Biochemist: The target is a bacterial transcription regulator with a PadR N-terminal domain, and the binder is a nanobody.

Target sequence: MIIDSFKNLTESMFYVLMAFYEKETFGTEIVEFITRVSNGRVPMGPGTLYTILSKFEEGGLIIEIAVEGRKRTYQITQKGRDVFDEEIRRLDEVLETAHSLKKRVDDHKV

Starting nanobody: QVQLVESGGGLVQAGGSLRLSCAASGRTSSILVMGWFRQAPGKERESVAAIILDNGGTHYADSVKGRFTISRDNSKNTVYLQMNSLKPEDTAVYYCAAPDVGVRSWISSNKYWGQGTQVTVSS

A model of the two together, with the target as the first chain:
Amino acid sequence: MIIDSFKNLTESMFYVLMAFYEKETFGTEIVEFITRVSNGRVPMGPGTLYTILSKFEEGGLIIEIAVEGRKRTYQITQKGRDVFDEEIRRLDEVLETAHSLKKRVDDHKV
Amino acid sequence: QVQLVESGGGLVQAGGSLRLSCAASGRTSSILVMGWFRQAPGKERESVAAIILDNGGTHYADSVKGRFTISRDNSKNTVYLQMNSLKPEDTAVYYCAAPDVGVRSWISSNKYWGQGTQVTVSS
Repeated sequence: MIIDSFKNLTESMFYVLMAFYEKETFGTEIVEFITRVSNGRVPMGPGTLYTILSKFEEGGLIIEIAVEGRKRTYQITQKGRDVFDEEIRRLDEVLETAHSLKKRVDDHKV
Repeated sequence: QVQLVESGGGLVQAGGSLRLSCAASGRTSSILVMGWFRQAPGKERESVAAIILDNGGTHYADSVKGRFTISRDNSKNTVYLQMNSLKPEDTAVYYCAAPDVGVRSWISSNKYWGQGTQVTVSS
């Protein structure tokens, strides 16, 4: 992950940030959320999750707000919400471009 | 380089209310979270409530949910703790706290602390 910018999230990073956009949450709950909303398409191992959480915490996208034993609970910051919103705009732009090209090509078929 | 100044503690009867204030001064522009800890006699200090200053997100200890409300006034760099339906077990010294710039943990990383204000709830 590039420490200066979160311009292009990996799919795993996007889903983790999506879990936090909904509510404060912790590791096992994040995995359950991602499995459910992606219909199992996005695998999330503990090591990958820990790495993403560490990067998000260092980047100021999330903050640890509670610890109870091994359960570490985080909340999203405004920076984290802004990064998530910008990723949505980026993906929308990519899809719009792809649809426009496809329509132009398809409209010229004989 | 951040100072936290608390006010609003005191003696109150059970069922009563108090409002604590914590004013931040100094280099406050990068403080991300502020909130309150408390320490009762013979007990470890515990987190009570926290608020994320840029989006208003809040967190409460289970023992105070529904009775305490944390809020902010960013124009005054001040955080408030409204304490309603007070119980004798809420008796403690209440400390305002904030982590240092660049630190992203409310629980383990607070650097700035107020002087503490006594809240005493009599039965």

How does it sit?

Structural biologist: Every structure and outcome here is predicted rather than measured. With each chain numbered sequentially, the nanobody's CDR3 residues R104 to I107 run along the target's I63 to V67 strand, pairing backbones at target E64. In CDR2, D54, N55, T58 and H59 hydrogen-bond to target Q78, I76, Q75 and E24, respectively. From CDR1, L32 meets target T77 and V33 meets target I63.

Biochemist: What does A50G+I52V in CDR2 do?

Structural biologist: Predicted affinity is much lower, and the variant finds no reliable placement. A50 rests against target I65, and I52 against I63 and Q75. Shrinking both may leave this largely hydrophobic patch underfilled.

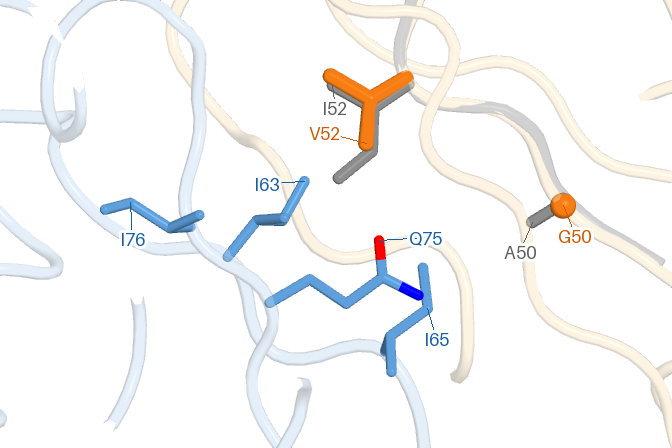
A50G+I52V overlaid on the earlier pose, with old side chains gray, new ones orange, and target I63, I65, Q75 and I76 blue. In every panel, a dashed line is a polar contact in that particular model; a bond that most other predictions lack is treated as absent in the text.

Biochemist: And S105N+I107V in CDR3?

Structural biologist: Predicted affinity is about the same. N105 still touches target E64 but lacks serine's hydrogen bond, and the shorter V107 keeps A66 and V67 while losing I65. Binder D54 gains contact with target T77, which may compensate. The starting sequence remains the working design.

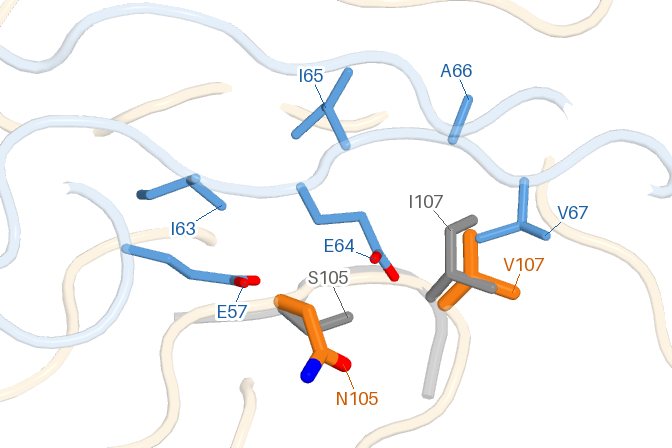
S105N+I107V beside target E64, I65, A66 and V67.

Biochemist: What about D54K+T58A?

Structural biologist: It gives much lower predicted affinity, with no dependable pose. D54 hydrogen-bonds to the backbone of target Q78, and lysine reverses its charge. T58 bonds to target Q75 through its backbone, which alanine could also do, but the two effects can't be separated.

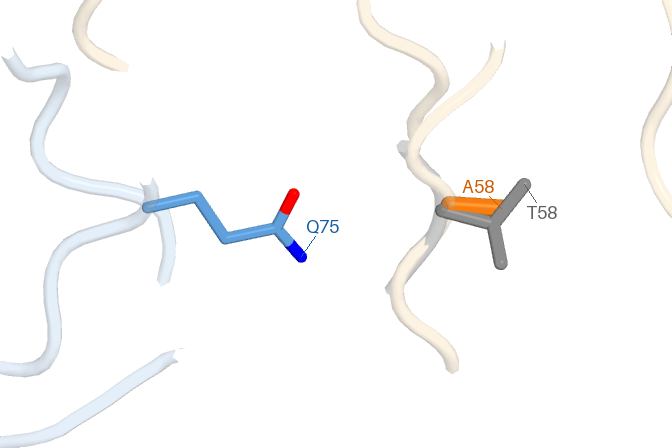
T58A overlaid on the earlier pose near target Q75.

Biochemist: How does I52L+R104K fare?

Structural biologist: Predicted affinity is much higher, and this becomes the working design. L52 keeps target I63 and Q75 and adds T77, so leucine's branching may fit better. K104 repeats arginine's contacts with target E57 and G60 and its backbone bond to E64. Neither mutation can take the credit alone.

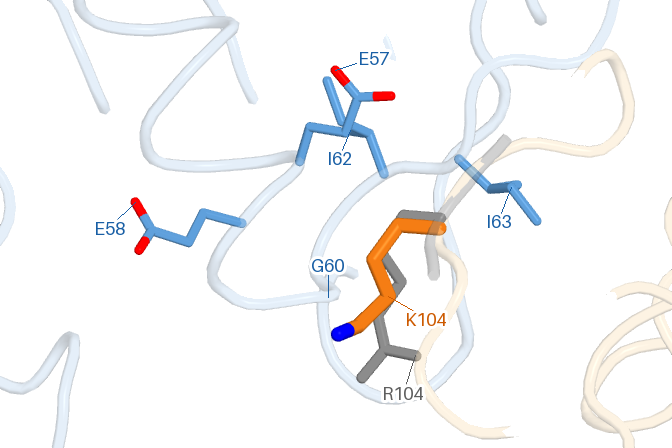
R104K near target E57, E58 and G60.

Biochemist: On that background, L52K+I107L?

Structural biologist: The variant has much lower predicted affinity and no convincing pose. Lysine brings a charge to where L52 meets target I63, Q75 and T77, and burying it could be costly. Leucine also reshapes the side chain lying along target I65 to V67, so either could be responsible.

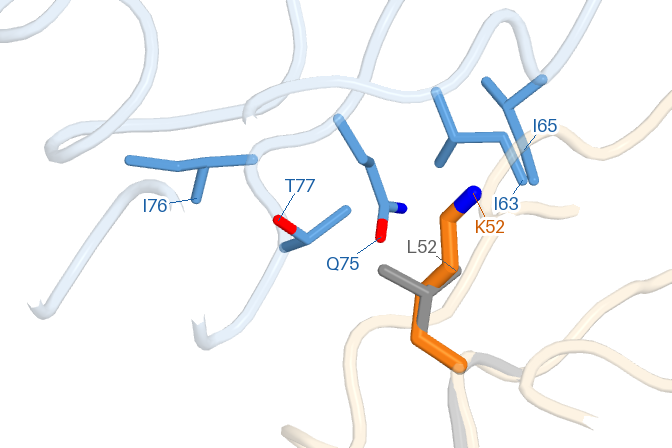
L52K overlaid on the earlier pose among target I63, Q75 and T77.

Biochemist: And W106L by itself?

Structural biologist: Much lower predicted affinity. W106 lies against target I65 and pairs backbones with E64, whereas leucine only grazes E64. Binder K104 also loses its backbone bond to E64 and its contact with target G60. The broad ring seems to hold this stretch of CDR3 in place.

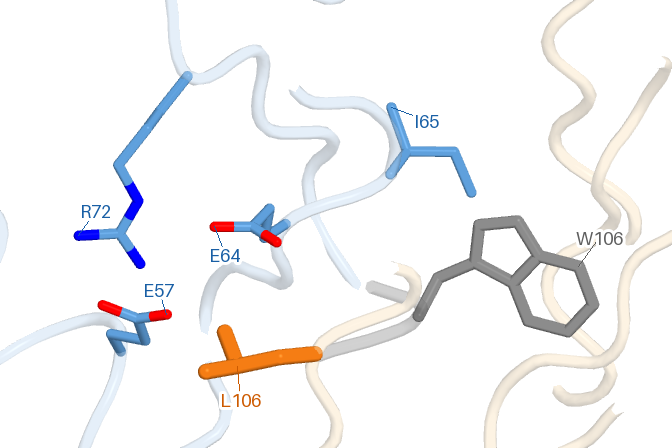
W106L beside target E64 and I65.

Biochemist: Back in CDR2, N55M+T58I?

Structural biologist: Predicted affinity is lower. Methionine reaches target I76, T77 and R81, but gives up asparagine's contact with Q78 and hydrogen bond to the I76 backbone. I58 keeps the backbone bond to target Q75. The new contacts may not repay the lost ones.

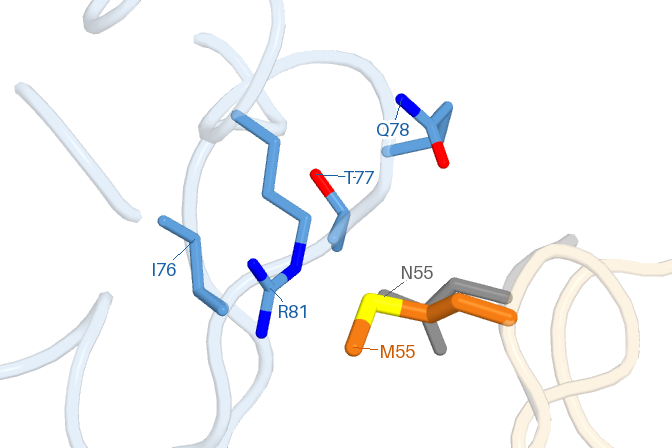
N55M among target I76, T77, Q78 and R81.

Biochemist: What happens with D54E?

Structural biologist: Here predicted affinity is much lower. Glutamate still touches target Q78 but loses the hydrogen bond to its backbone, and binder L52 loses target Q75. Since the charge is unchanged, aspartate's shorter reach is probably what positions the carboxylate.

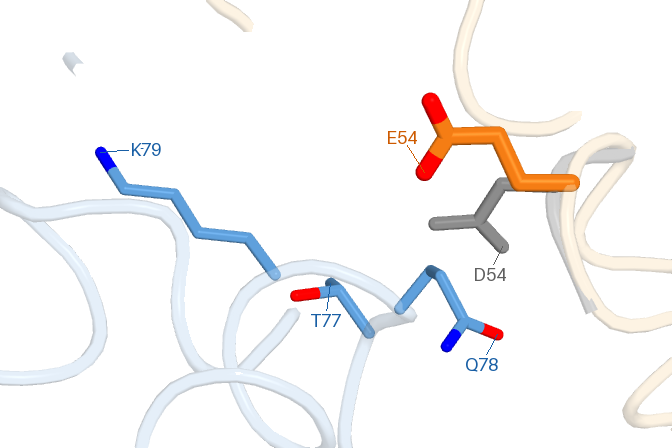
D54E near target T77, Q78 and K79.

Biochemist: And D54S+I107T?

Structural biologist: Predicted affinity is far lower, and the placement is uncertain. Serine removes the carboxylate that meets target Q78, while threonine puts a smaller, polar group against target I65, A66 and V67. Both could contribute.

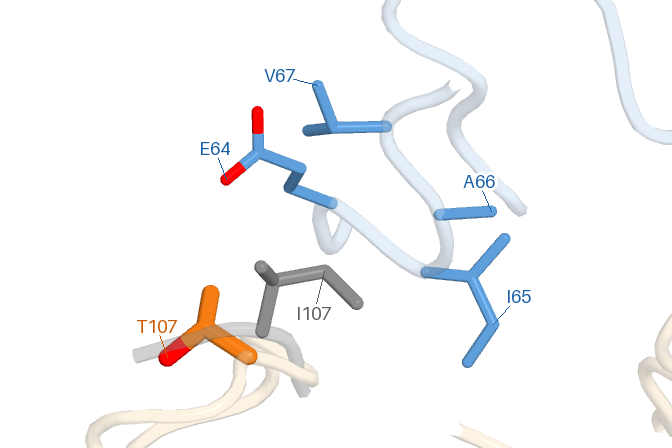
I107T overlaid on the earlier pose along target I65, A66 and V67.

Biochemist: What comes of G57A+H59P?

Structural biologist: Much lower predicted affinity, without a trustworthy pose. Binder G57 only brushes target Q75, but H59 hydrogen-bonds to E24 and lies against I65 and A66. Proline cannot supply that side-chain bond, and both mutations restrict the backbone, possibly distorting CDR2.

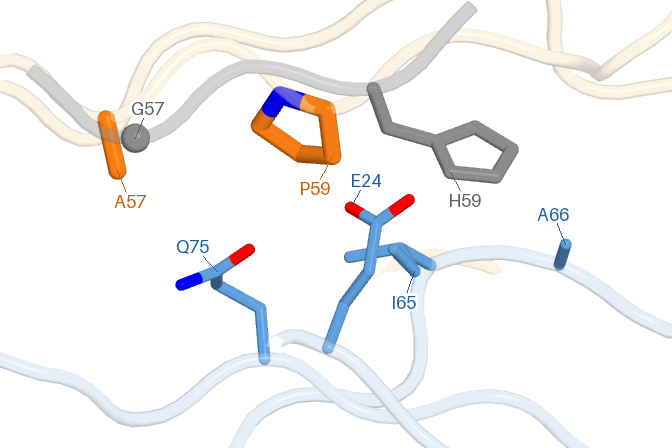
G57A+H59P near target E24, I65, A66 and Q75.

Biochemist: How about N55Q+T58Y?

Structural biologist: Predicted affinity comes out much lower. Yet Q55 keeps the hydrogen bond to target I76, and Y58 the backbone bond to Q75. Position 55 does lose target Q78, as it does with methionine, but the contacts don't explain so large a drop.

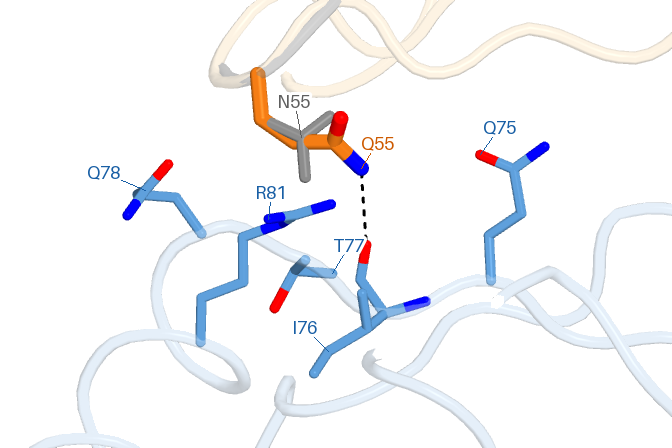
N55Q near target I76, T77 and Q78.

Biochemist: And G57N+K104I in the binder?

Structural biologist: That pair has much lower predicted affinity. N57 only skims target Q75, I76 and R81. I104 keeps the backbone bond to E64 but loses target E57 and G60. A long, positive side chain probably suits that acidic area better, though losing glycine's flexibility could also matter.

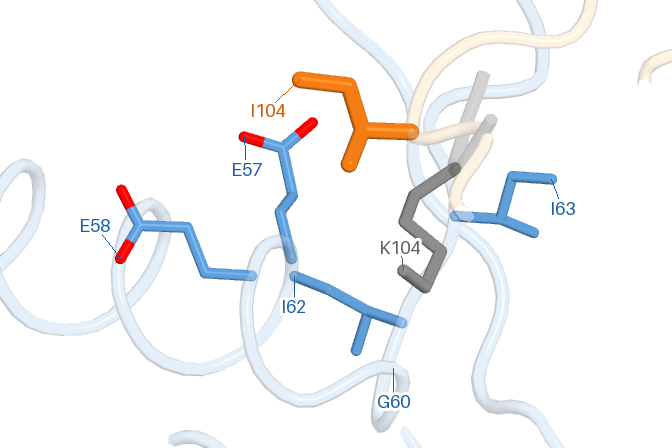
K104I near target E57, E58 and G60.

Biochemist: What does A50F do?

Structural biologist: Predicted affinity is much lower, and no credible pose emerges. In the working design, A50 is only in light contact with target I65. There is probably no room for a phenyl ring there.

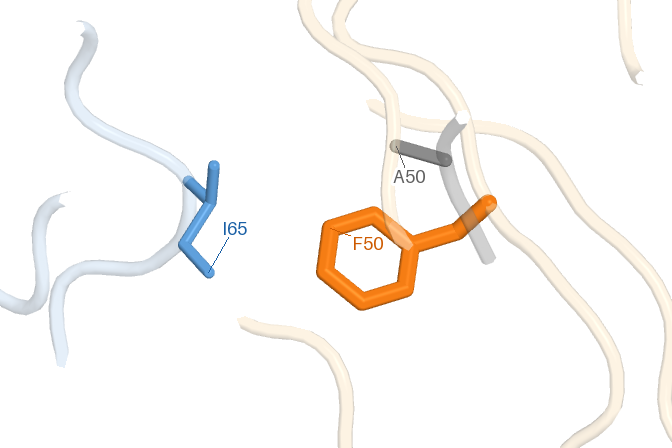
A50F beside target I65.

Biochemist: And W106M?

Structural biologist: With methionine, predicted affinity is far lower. It touches target E64 but loses I65 and the backbone pairing. Binder L52 picks up I65, yet K104 again loses G60 and its backbone bond to E64. As with leucine, hydrophobicity seems insufficient without tryptophan's size and shape.

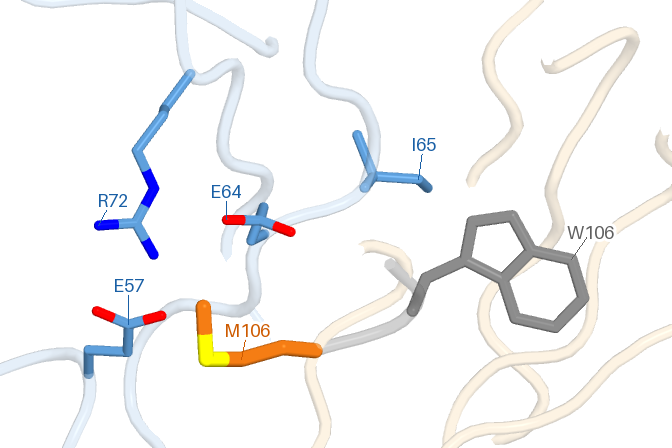
W106M beside target E64 and I65.

Biochemist: What about P99V, early in CDR3?

Structural biologist: Predicted affinity is higher, so P99V joins the working design. Proline has no persistent target contact, and valine just grazes I63. However, K104 now meets target E58 and forms a salt bridge with it, while losing G60, and binder V33 and L52 lose target I63. Removing proline may let the loop settle into a better charge pairing.

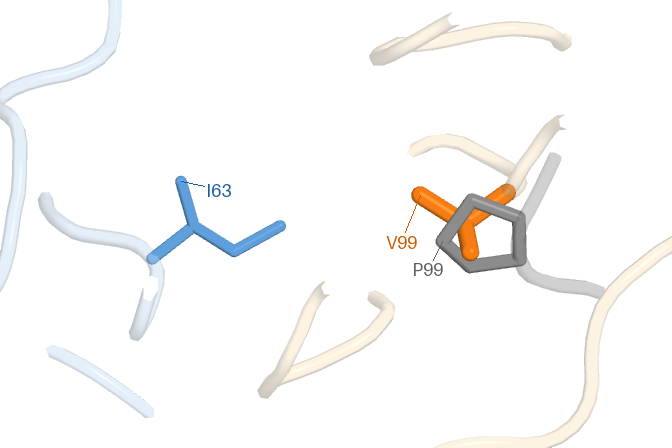
P99V near target I63.

Biochemist: In CDR1, I31L?

Structural biologist: Predicted affinity is essentially unchanged, and the working design keeps I31. Neither residue makes lasting contact with the target, which fits a tolerated swap between similar side chains.

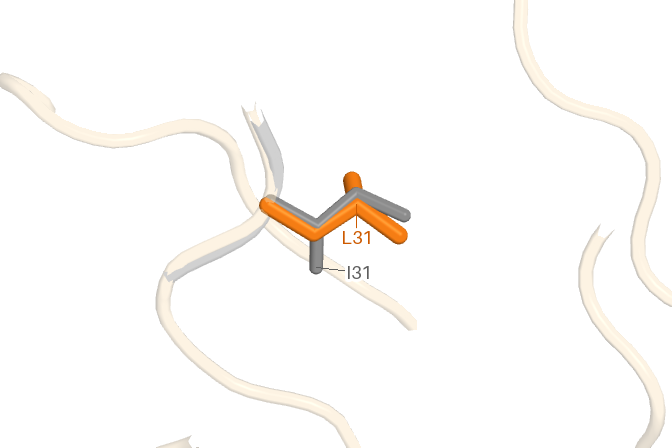
I31L, with no target residue close enough to draw.

Biochemist: And M34V?

Structural biologist: It has much lower predicted affinity. Neither residue holds a contact with the target, so the interface doesn't explain it. This position usually points into a nanobody's core, and a shorter, branched side chain might disturb support for the loops.

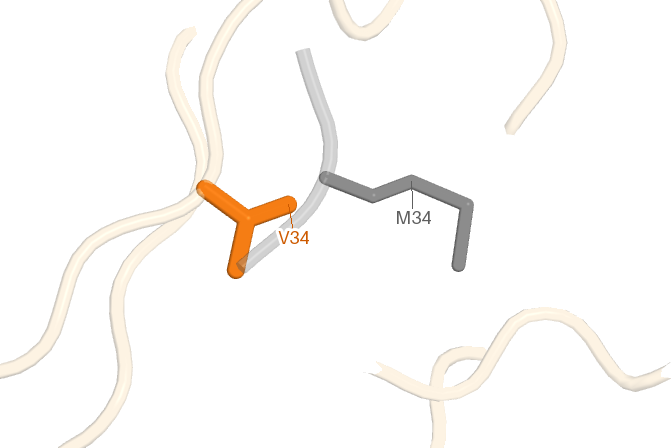
M34V, with no target residue near enough to show.

Biochemist: Which design comes out best overall?

Structural biologist: The one carrying I52L+P99V+R104K, with a confidently modelled interface and much higher predicted affinity than the start.

Final nanobody: QVQLVESGGGLVQAGGSLRLSCAASGRTSSILVMGWFRQAPGKERESVAAILLDNGGTHYADSVKGRFTISRDNSKNTVYLQMNSLKPEDTAVYYCAAVDVGVKSWISSNKYWGQGTQVTVSS

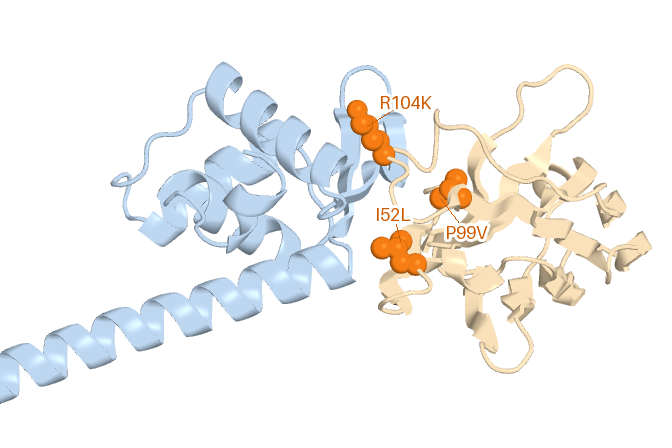
The final complex, with the target pale blue, the nanobody pale orange and the changed side chains as orange spheres.

Biochemist: So what does this target want from a binder?

Structural biologist: The predictions favor a CDR3 that pairs backbones with target E64. That goes with tryptophan at binder 106 against target I65, a hydrophobic residue at 107 along the same strand, and lysine at 104 by the acidic E57 and E58. Valine is preferred to proline at 99, apparently by helping that lysine reach E58.

In CDR2, they favor a small alanine at 50, leucine at 52, and the short polar D54 and N55 bonding to the target backbone at Q78 and I76. The best design also keeps T58 bonded to target Q75 and H59 to target E24. Support for 52, 55, 58, 59, 104 and 107 comes from paired mutations, so it is less certain.

The clearest things to avoid in the binder are a bulky ring at 50, a longer acid at 54, an aliphatic replacement for W106, and valine in place of M34, even though that residue sits away from the interface.